# Designing an antibody Fv against a RelE/ParE toxin

The target is a type II toxin-antitoxin system RelE/ParE family toxin from the Parcubacteria group.

Target sequence: MFEISFDSRALKDLQTIPRQSALLLSKVLAIMEGNPFAPELRVKKLEDPLVGYRVRKGDYRILFEVVGKKVFVYAIRHRKDAYR

Starting Fv, numbered sequentially along each chain: VH: DVQLQESGPSLVKPSQTLSLTCSVTGDSVAKGLWSWIRKFPGNRLEYMGFVEYKGLTVYNPSLKSRISITRDTSKNQYYLDLNSVTTEDTATYYCANGEGEYWGQGTLVTVSA VL: DIVLTQSPATLSVTPGNSVSLSCRASQSVGTILHWYQQKSHESPRLLIKYATTLQSGIPSRFSGSGSGTDFTLSINSVETEDFGMYFCQQTNKQPETFGGGTKLEIK

In silico complex, binder last:
């Protein structure tokens, strides 16, 4: 079972996302507790110089790293914010 | 079926903390999203915020320094605390599920000296 | 914040006639707009999600239309149980906001 934690920037990101998107993201986080690389998540590895992985759900992406049994969510971004 | 019920004091003095409980049956507060909404005199509705299944919260910025939404999964309840109230916080308070399909019946809270 | 302006503020109608209620957003909300009914001493009742999707148990005389900034709730052949307050809500951008409401009353 993986333990999920959040960077302060990801918590700030959460304050701006619509409630219906937050509901979808909570389902993704529940799956990640079992396996952050579960096939249904369709996880993508981020390319250098970016670190870690992403999962997309709806209009948002969860950016995370995995160390041992810990998942560290460091951003929650709108897909349009990919240019930032 | 899902049912929500608000409970708490109907009268609160200015500068005190307004504390309300939402009791949920037919669903678990350990899953999904759980919201608080209030309706002022004159029919103005304000969305206050929600708590999600990991315990993370999202608050209306107008309330951010005064509001706390928490939960107790063992009692299947979630809570609203609103600090430093004034008479302008007089309203009917509703709890609701994250989709807005199920609402409590509402509880009127009057803030008065 | 996105301001939702509902018009008219009050709408008087004889049962059997049809009505339309307007909700205008100060900036686009796409289709992420919902409609609620609230009768006296009751909690809000969700009628329509995402501008057009009629919720289970809501009579088919209710329908919604619009996108962007202009939205309409239509009631064909108003019945006596339809009188009350109607609110629109947007959940596209935080903070979520409600319109000021339209009171539907008997003429």
């Amino acid at each position: 079972m993986f333990e999920i934690s959040f960077d302060s920037r990801a918590l700030k990101d959460l304050q701006t996302i619509p409630r219906q998107s937050a509901l979808l993201l909570s389902k993704v986080l529940a799956i990640m507790e079992g396996n952050p690389f579960a096939p249904e998540l369709r996880v993508k590895k981020l390319e250098d110089p970016l670190v870690g992985y992403r999962v997309r759900k709806g209009d948002y992406r969860i950016l995370f790293e995995v160390v041992g049994k810990k998942v560290f969510v460091y951003a929650i971004r709108h897909r349009k914010d990919a240019y930032r | 079926d899902v049912q929500l019920q608000e409970s708490g004091p109907s009268l609160v003095k200015p500068s005190q903390t307004l504390s309300l409980t939402c009791s949920v049956t037919g669903d678990s507060v350990a899953k999904g999203l759980w919201s608080w909404i209030r309706k002022f005199p004159g029919n103005r509705l304000e969305y206050m915020g929600f708590v999600e299944y990991k315990g993370l919260t999202v608050y209306n910025p107008s309330l951010k320094s005064r509001i706390s939404i928490t939960r107790d999964t063992s009692k299947n309840q979630y809570y609203l605390d609103l600090n430093s109230v004034t008479t302008e916080d007089t309203a009917t308070y509703y709890c609701a599920n994250g989709e807005g399909e199920y609402w409590g019946q509402g509880t009127l809270v009057t803030v008065s000296a | 914040d996105i301001v939702l302006t509902q018009s008219p503020a009050t709408l008087s109608v004889t049962p059997g006639n049809s009505v339309s209620l307007s909700c205008r957003a100060s900036q686009s909300v796409g289709t992420i707009l919902h409609w609620y009914q609230q009768k006296s001493h009751e909690s809000p009742r969700l009628l329509i999600k995402y501008a057009t999707t009629l919720q289970s148990g809501i009579p088919s005389r209710f329908s919604g239309s619009g996108s962007g900034t202009d939205f309409t709730l239509s009631i064909n052949s108003v019945e006596t149980e339809d009188f009350g307050m109607y609110f629109c809500q947007q959940t596209n951008k935080q903070p979520e906001t409600f319109g000021g409401g339209t009171k539907l009353e008997i003429k």

All structures and binding effects here are computed, not measured.

## Around target Arg19 and Leu14

Problem: In the first trial, do heavy-chain F50T, G98N and G100K with light-chain I32V leave affinity intact?

Solution: No, predicted affinity drops sharply, and the model cannot place the variant reliably. Heavy-chain Phe50 lay against target Arg19 and Ala22, while the Gly98 backbone hydrogen-bonded to Arg19. Threonine offers less surface, and lysine may bring an unwelcome positive charge near that arginine. The starting design remains the baseline, the best so far.

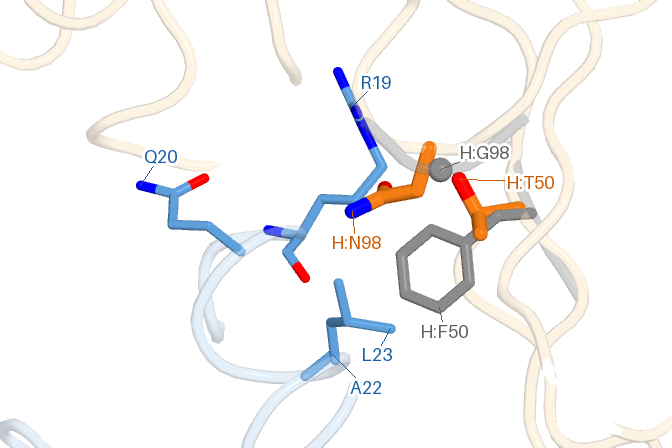
Heavy-chain G98N and F50T overlaid on the baseline pose near target Arg19 and Ala22, with old side chains gray, new ones orange and the target blue. These views use one predicted model apiece and draw its polar contacts as dashes; the text follows the consensus of the predictions, so the two can differ.

Problem: Are heavy-chain L56D and V58N with light-chain Q94W harmful or helpful?

Solution: Very harmful, the prediction says, with no dependable pose. Heavy-chain Leu56 covered target Phe6, Leu11 and Leu14, and Val58 touched Leu14 and Gln15. Polar replacements probably suit this oily patch poorly. Light-chain Gln94 also hydrogen-bonded to the backbone of target Ile17, which bulky tryptophan may not manage. The baseline stays.

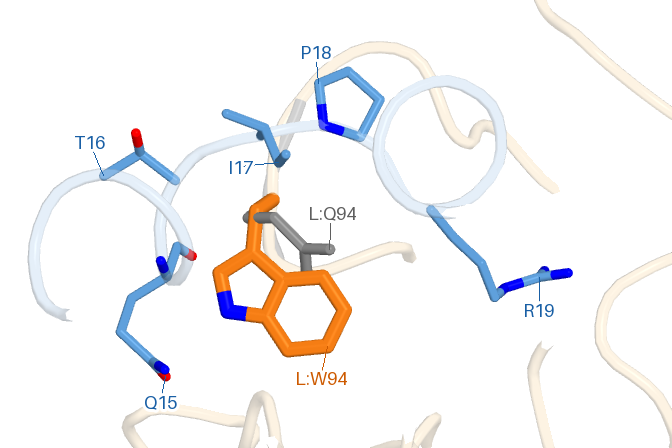
Light-chain Q94W overlaid on the baseline pose beside target Thr16 and Ile17.

## The helix face around target Leu23

Problem: What is your best estimate: do heavy-chain L33A, Y53F and G98L strengthen, weaken or preserve binding?

Solution: They strengthen it, by this estimate. Heavy-chain Leu33 touched target Arg19, Ala22 and Leu23, whereas alanine only grazes Leu23. Leu98 now covers Arg19 and Leu23 while keeping the backbone hydrogen bond, so one leucine seems to take over from another. Ring 53 loses its hydrogen bond to the target Ala30 backbone and shifts from Ser26, Leu29 and Ala30 to Leu23, Ser26 and Lys27. All three substitutions enter the baseline, sharing the credit.

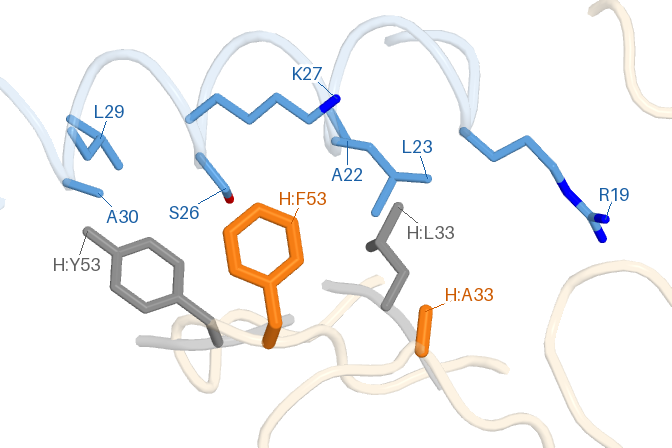
Heavy-chain Y53F and L33A beside target Arg19, Leu23, Ser26 and Lys27.

Problem: Does affinity survive heavy-chain A33F, F53D and L56F intact?

Solution: No, computed affinity falls steeply, and the pose becomes uncertain. Aspartate removes the ring lying against target Leu23, Ser26 and Lys27. The new phenylalanines may crowd heavy-chain Leu98 and the target's Phe6 and Leu14 patch. None is kept.

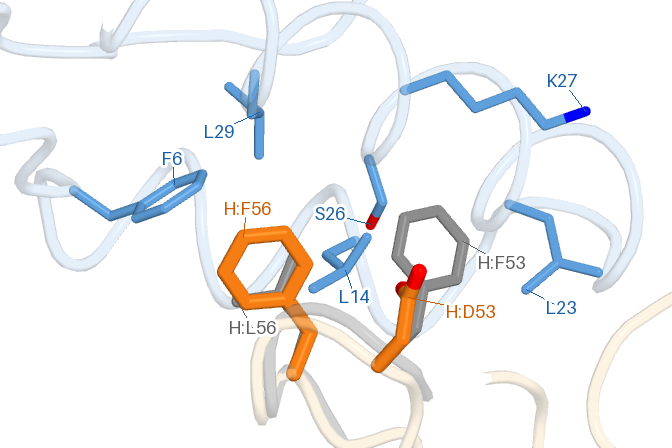
Heavy-chain L56F and F53D overlaid on the baseline pose near target Phe6, Leu14 and Ser26.

Problem: Is combining heavy-chain A33V and F53R with light-chain T91I harmful or helpful?

Solution: Apparently very harmful, as modelled, and no reliable complex emerges. Arginine puts a positive charge where heavy-chain Phe53 touched target Lys27, which could repel it. Light-chain Thr91 rested against target Arg19, where isoleucine might be too bulky. The baseline holds.

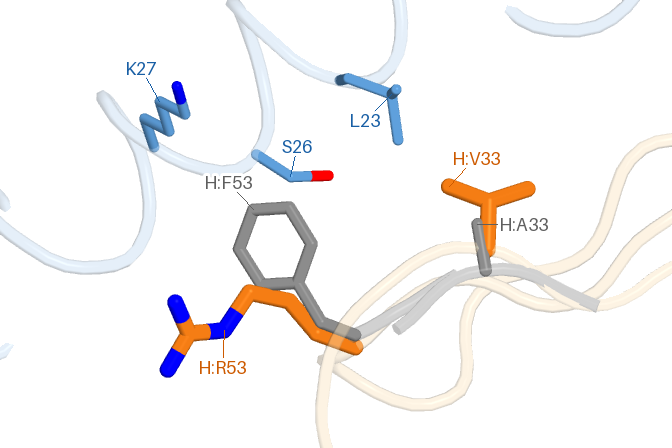
Heavy-chain F53R and A33V overlaid on the baseline pose near target Leu23, Ser26 and Lys27.

Problem: Would you estimate that heavy-chain L98M with light-chain T91P and E96T strengthens, weakens or preserves binding?

Solution: It weakens binding greatly, by this estimate, leaving the pose unresolved. All three original residues contacted target Arg19. Methionine is still hydrophobic, but proline constrains the backbone, and threonine cannot make the salt bridge of light-chain Glu96. Losing that charge partner plausibly contributes. The set is discarded.

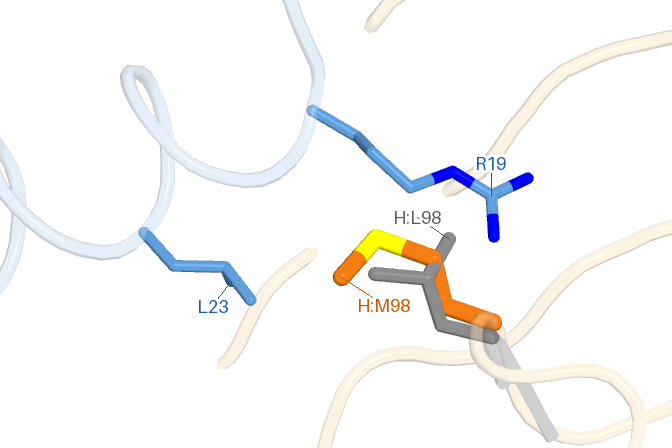
Heavy-chain L98M overlaid on the baseline pose beside target Arg19 and Leu23.

Problem: Do heavy-chain F53Y, K54R and L98G leave affinity intact?

Solution: No, predicted affinity drops a long way. Heavy-chain Arg54 keeps the salt bridge to target Glu33, and Tyr53 hydrogen-bonds to the target Ser26 backbone but leaves Leu23 and Lys27. Gly98 retains its backbone bond to target Arg19 while losing leucine's cover of Arg19 and Leu23. Ala33 moves against Leu23, but probably cannot compensate. The baseline stands.

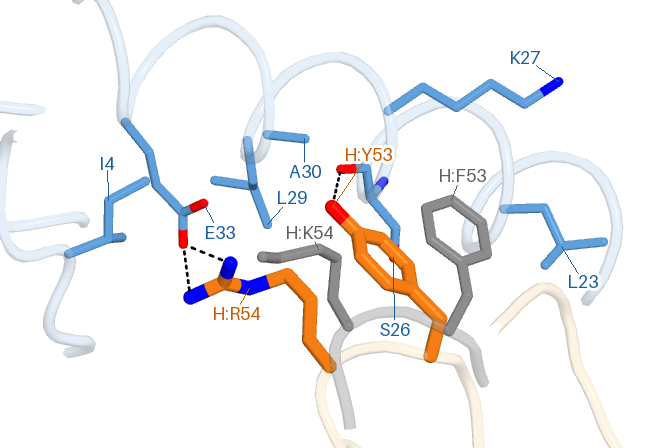
Heavy-chain F53Y and K54R near target Ser26, Leu29 and Glu33.

Problem: Are heavy-chain F50D and F53Y with light-chain Y50S harmful or helpful?

Solution: Severely harmful, the model suggests, with no trustworthy placement. Aspartate might seem a natural partner for target Arg19, but it removes the broad face that heavy-chain Phe50 laid against it. Light-chain Tyr50 only brushed target Gln20, and Tyr53 adds a hydroxyl to the ring beside target Leu23. None is adopted.

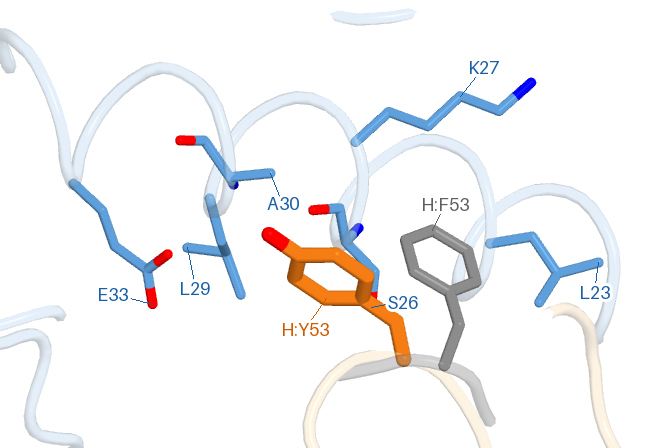
Heavy-chain F53Y overlaid on the baseline pose along target Leu23, Ser26 and Lys27.

## Around target Gln15

Problem: By your best estimate, do heavy-chain V29I, V58I and E99D with light-chain N92G strengthen, weaken or preserve binding?

Solution: They strengthen it, the calculation indicates. Heavy-chain Val58 had only skimmed target Leu14 and Gln15, and the larger isoleucine settles against both. Light-chain Gln94 regains its hydrogen bond to the target Ile17 backbone, while heavy-chain Asp99 loses glutamate's bond to target Gln20. The other two positions make little or no contact. Better filling at 58 is a plausible cause, though not isolated. All four join the baseline.

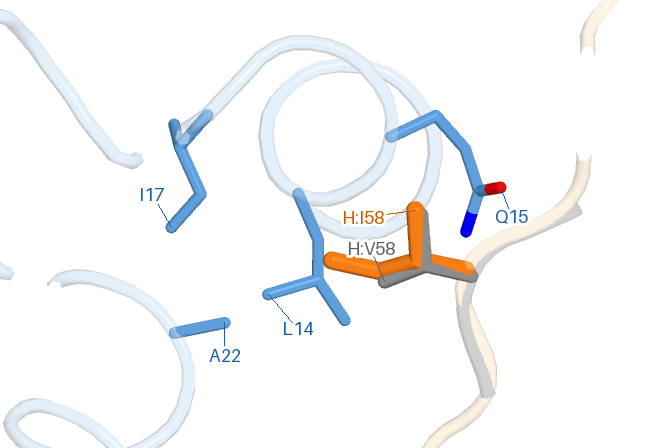
Heavy-chain V58I beside target Leu14 and Gln15.

Problem: Is affinity intact after heavy-chain E52S, T57G and I58N?

Solution: No, expected affinity plunges, and the pose is unreliable. Heavy-chain Glu52 touched target Leu23 and hydrogen-bonded to Ser26, a reach serine may lack. Glycine could loosen the backbone that bonded to target Gln15, and asparagine again puts a polar group beside target Leu14. The baseline is unchanged.

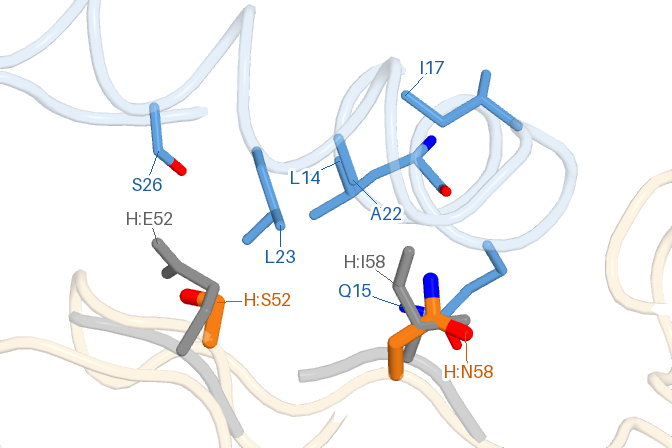
Heavy-chain I58N and E52S overlaid on the baseline pose near target Leu14, Gln15 and Ser26.

Problem: Are heavy-chain F53W and Y59H with light-chain G92Y harmful or helpful?

Solution: Markedly harmful, by prediction. Heavy-chain Trp53 keeps target Ser26 and Lys27 but loses Leu23, and His59 preserves the backbone bond to target Gln15. Light-chain Tyr92 still only grazes target Pro18, while Gln94 loses its bond to target Ile17. These modest changes do not fully explain so large a loss. The set is dropped.

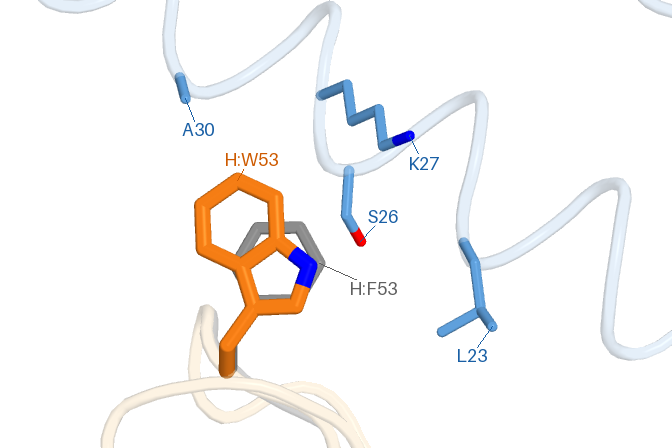
Heavy-chain F53W beside target Leu23, Ser26 and Lys27.

Problem: Would you expect heavy-chain T57Q, Y59P and L98N to strengthen, weaken or preserve binding?

Solution: They weaken it greatly, by this estimate, and no convincing pose appears. Heavy-chain residues 57 and 59 held target Gln15 through their backbones, which proline, lacking an amide hydrogen, could disrupt. Asparagine also gives up leucine's hydrophobic contact with target Arg19 and Leu23. Nothing carries forward.

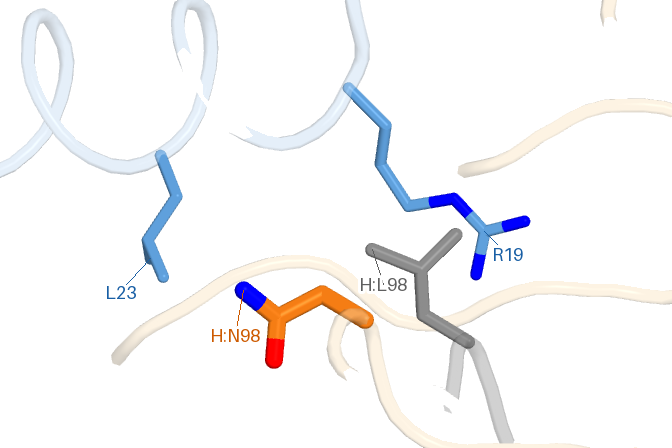
Heavy-chain L98N beside target Arg19 and Leu23.

## Heavy-chain CDR-H1 and position 53

Problem: Do heavy-chain A33P and F53Y with light-chain Q94P leave affinity intact?

Solution: No, modelled affinity falls heavily, and placement is uncertain. Proline cannot supply the side-chain hydrogen bonding of light-chain Gln94, which reached the target Ile17 backbone. Heavy-chain Pro33 and Tyr53 may also disturb the fit around target Leu23. The baseline remains.

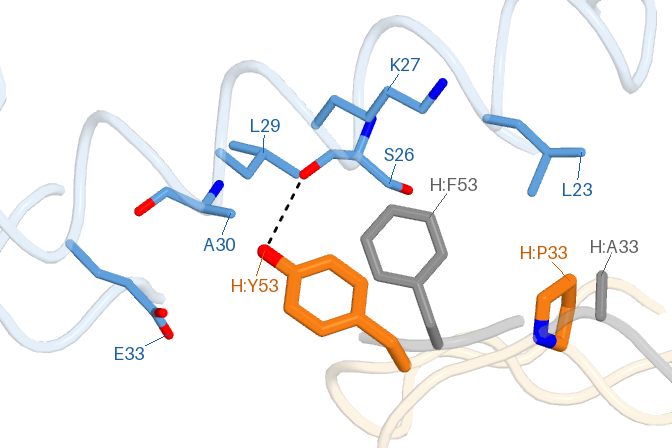
Heavy-chain F53Y and A33P near target Leu23, Ser26 and Lys27.

Problem: Are heavy-chain A33F, F53L, Y59F and L98P harmful or helpful?

Solution: Apparently very harmful, with no dependable complex predicted. Proline at 98 threatens the backbone bond to target Arg19, and leucine at 53 removes the flat ring from the target helix. Phe59 could in principle keep its backbone bond to target Gln15, but its effect cannot be separated. All are rejected.

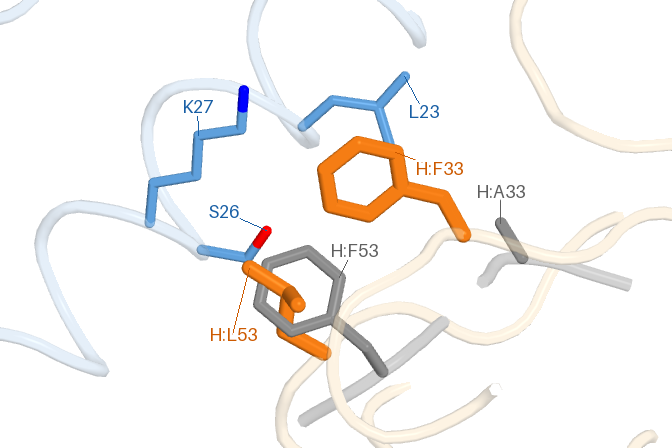
Heavy-chain F53L and A33F near target Leu23, Ser26 and Lys27.

Problem: What would you estimate for heavy-chain K31N, F53Y and L98G: stronger, weaker or preserved binding?

Solution: Much weaker, by this estimate. Heavy-chain position 31 has no steady target contact either way. Tyr53 touches target Ser26 and Ala30, while Tyr53, Gly98 and Glu52 all lose contact with target Leu23. The earlier trial pairing F53Y with L98G fared similarly, suggesting that uncovering Leu23 is costly. The baseline stays.

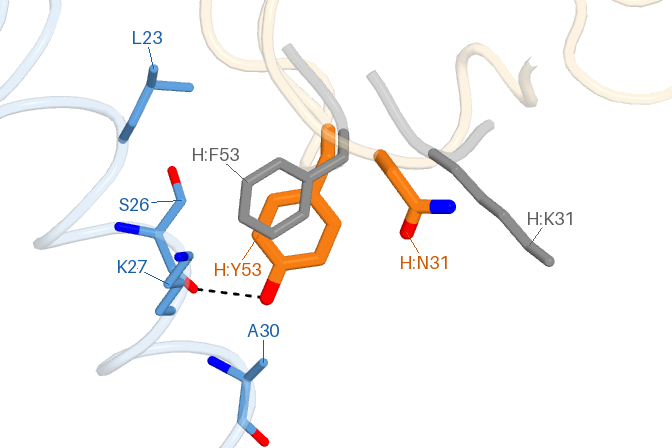
Heavy-chain F53Y and K31N, with target Leu23, Ser26 and Ala30.

## Across heavy-chain CDR-H2

Problem: Does affinity remain intact with heavy-chain F50Q, E52N and I58Y plus light-chain T91K?

Solution: No, predicted affinity drops drastically, without a reliable pose. Target Arg19 loses the heavy-chain Phe50 ring and may be repelled by a lysine replacing light-chain Thr91. Tyrosine could also overfill the space beside target Leu14 and Gln15. None is retained.

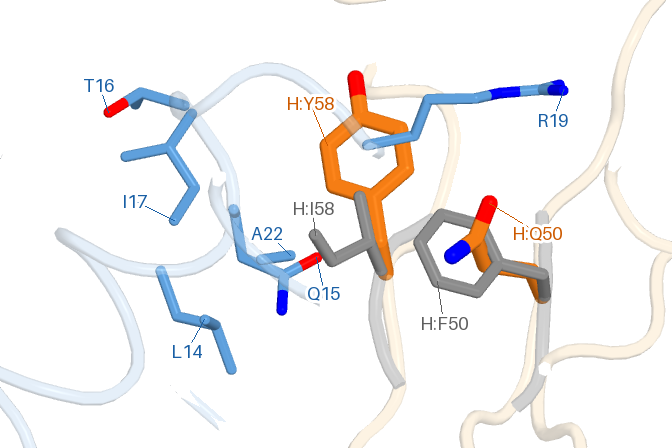
Heavy-chain I58Y and F50Q overlaid on the baseline pose near target Leu14, Gln15 and Arg19.

Problem: Are heavy-chain F53K and I58L with light-chain T91Y harmful or helpful?

Solution: Strongly harmful, the computation suggests, and the pose is again doubtful. Lysine trades the heavy-chain ring for a positive charge near target Lys27, and tyrosine may crowd target Arg19. I58L changes only the branching beside target Leu14, but cannot be judged alone. The baseline holds.

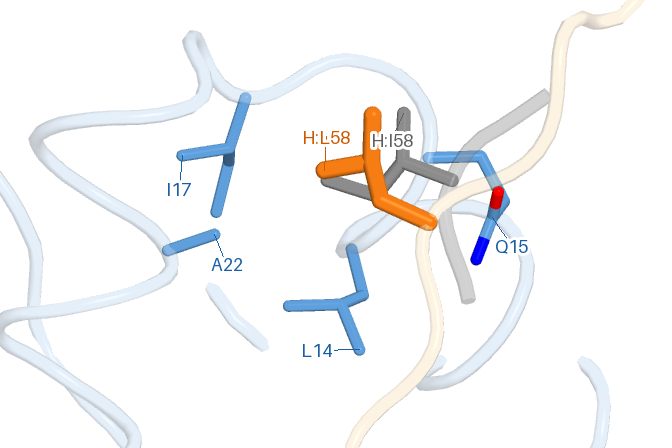
Heavy-chain I58L beside target Leu14 and Gln15.

Problem: Could you estimate whether heavy-chain G32H and E52F with light-chain T31N strengthen, weaken or preserve binding?

Solution: They strengthen it, by this estimate. Heavy-chain Glu52 touched target Leu23 and hydrogen-bonded to Ser26, whereas phenylalanine spans Leu14, Ala22 and Ser26. Neighbouring Phe53 leaves target Lys27 for Leu29 and Ala30, and light-chain Tyr50 gains a hydrogen bond to target Gln20. A ring plausibly suits this largely nonpolar surface, although the other two substitutions, which make no steady contact, could act indirectly. All three are kept.

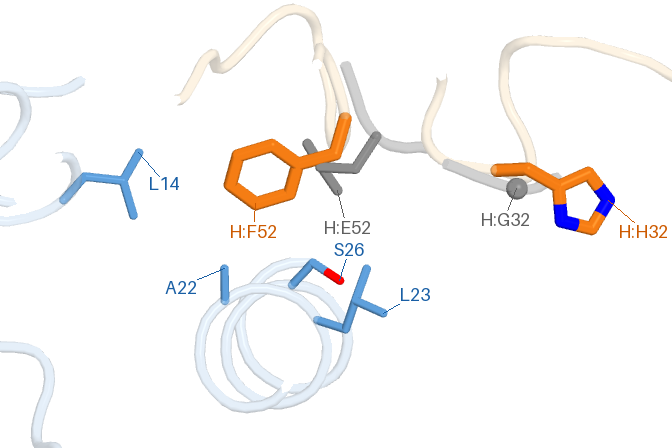
Heavy-chain E52F and G32H, with target Leu14, Ala22 and Ser26.

## The whole interface

That trial gives the best design overall, predicted to bind far better than the starting Fv and with a confidently modelled interface.

Final sequence: VH: DVQLQESGPSLVKPSQTLSLTCSVTGDSIAKHAWSWIRKFPGNRLEYMGFVFFKGLTIYNPSLKSRISITRDTSKNQYYLDLNSVTTEDTATYYCANLDGEYWGQGTLVTVSA VL: DIVLTQSPATLSVTPGNSVSLSCRASQSVGNILHWYQQKSHESPRLLIKYATTLQSGIPSRFSGSGSGTDFTLSINSVETEDFGMYFCQQTGKQPETFGGGTKLEIK

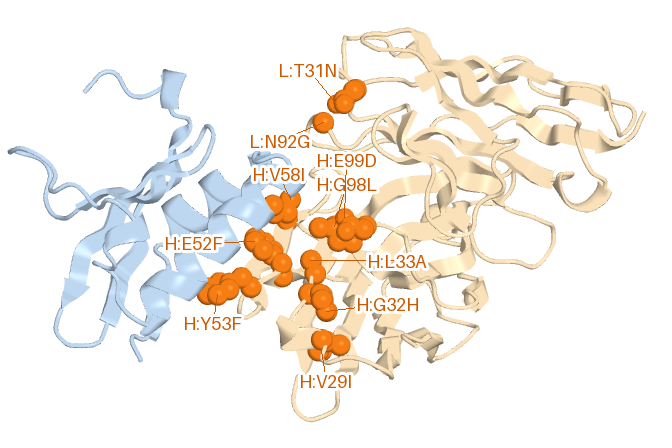
The final complex, with the target pale blue, the binder pale orange and side chains that differ from the start as orange spheres.

The predictions favor a binder that surrounds target Arg19 with complementary chemistry: a ring at heavy-chain 50, leucine at 98 that also covers target Leu23, a hydrogen bond from heavy-chain Tyr47, and light-chain Thr91 beside the salt-bridging Glu96.

Along the target's hydrophobic face, they favor heavy-chain phenylalanines at 52 and 53, leucine at 56 and isoleucine at 58, with a small residue at 33 accompanying Leu98. Polar anchors complete the fit: heavy-chain Lys54 to target Glu33, the heavy-chain 57 and 59 backbones to target Gln15, and light-chain Tyr50 and Gln94 to target Gln20 and Ile17.

They disfavor polar or charged replacements at heavy-chain 50, 53, 56 and 58, prolines at hydrogen-bonding positions, bulk at light-chain 91, and leaving target Leu23 uncovered. Because every trial combines substitutions, these preferences are inferences from groups of changes.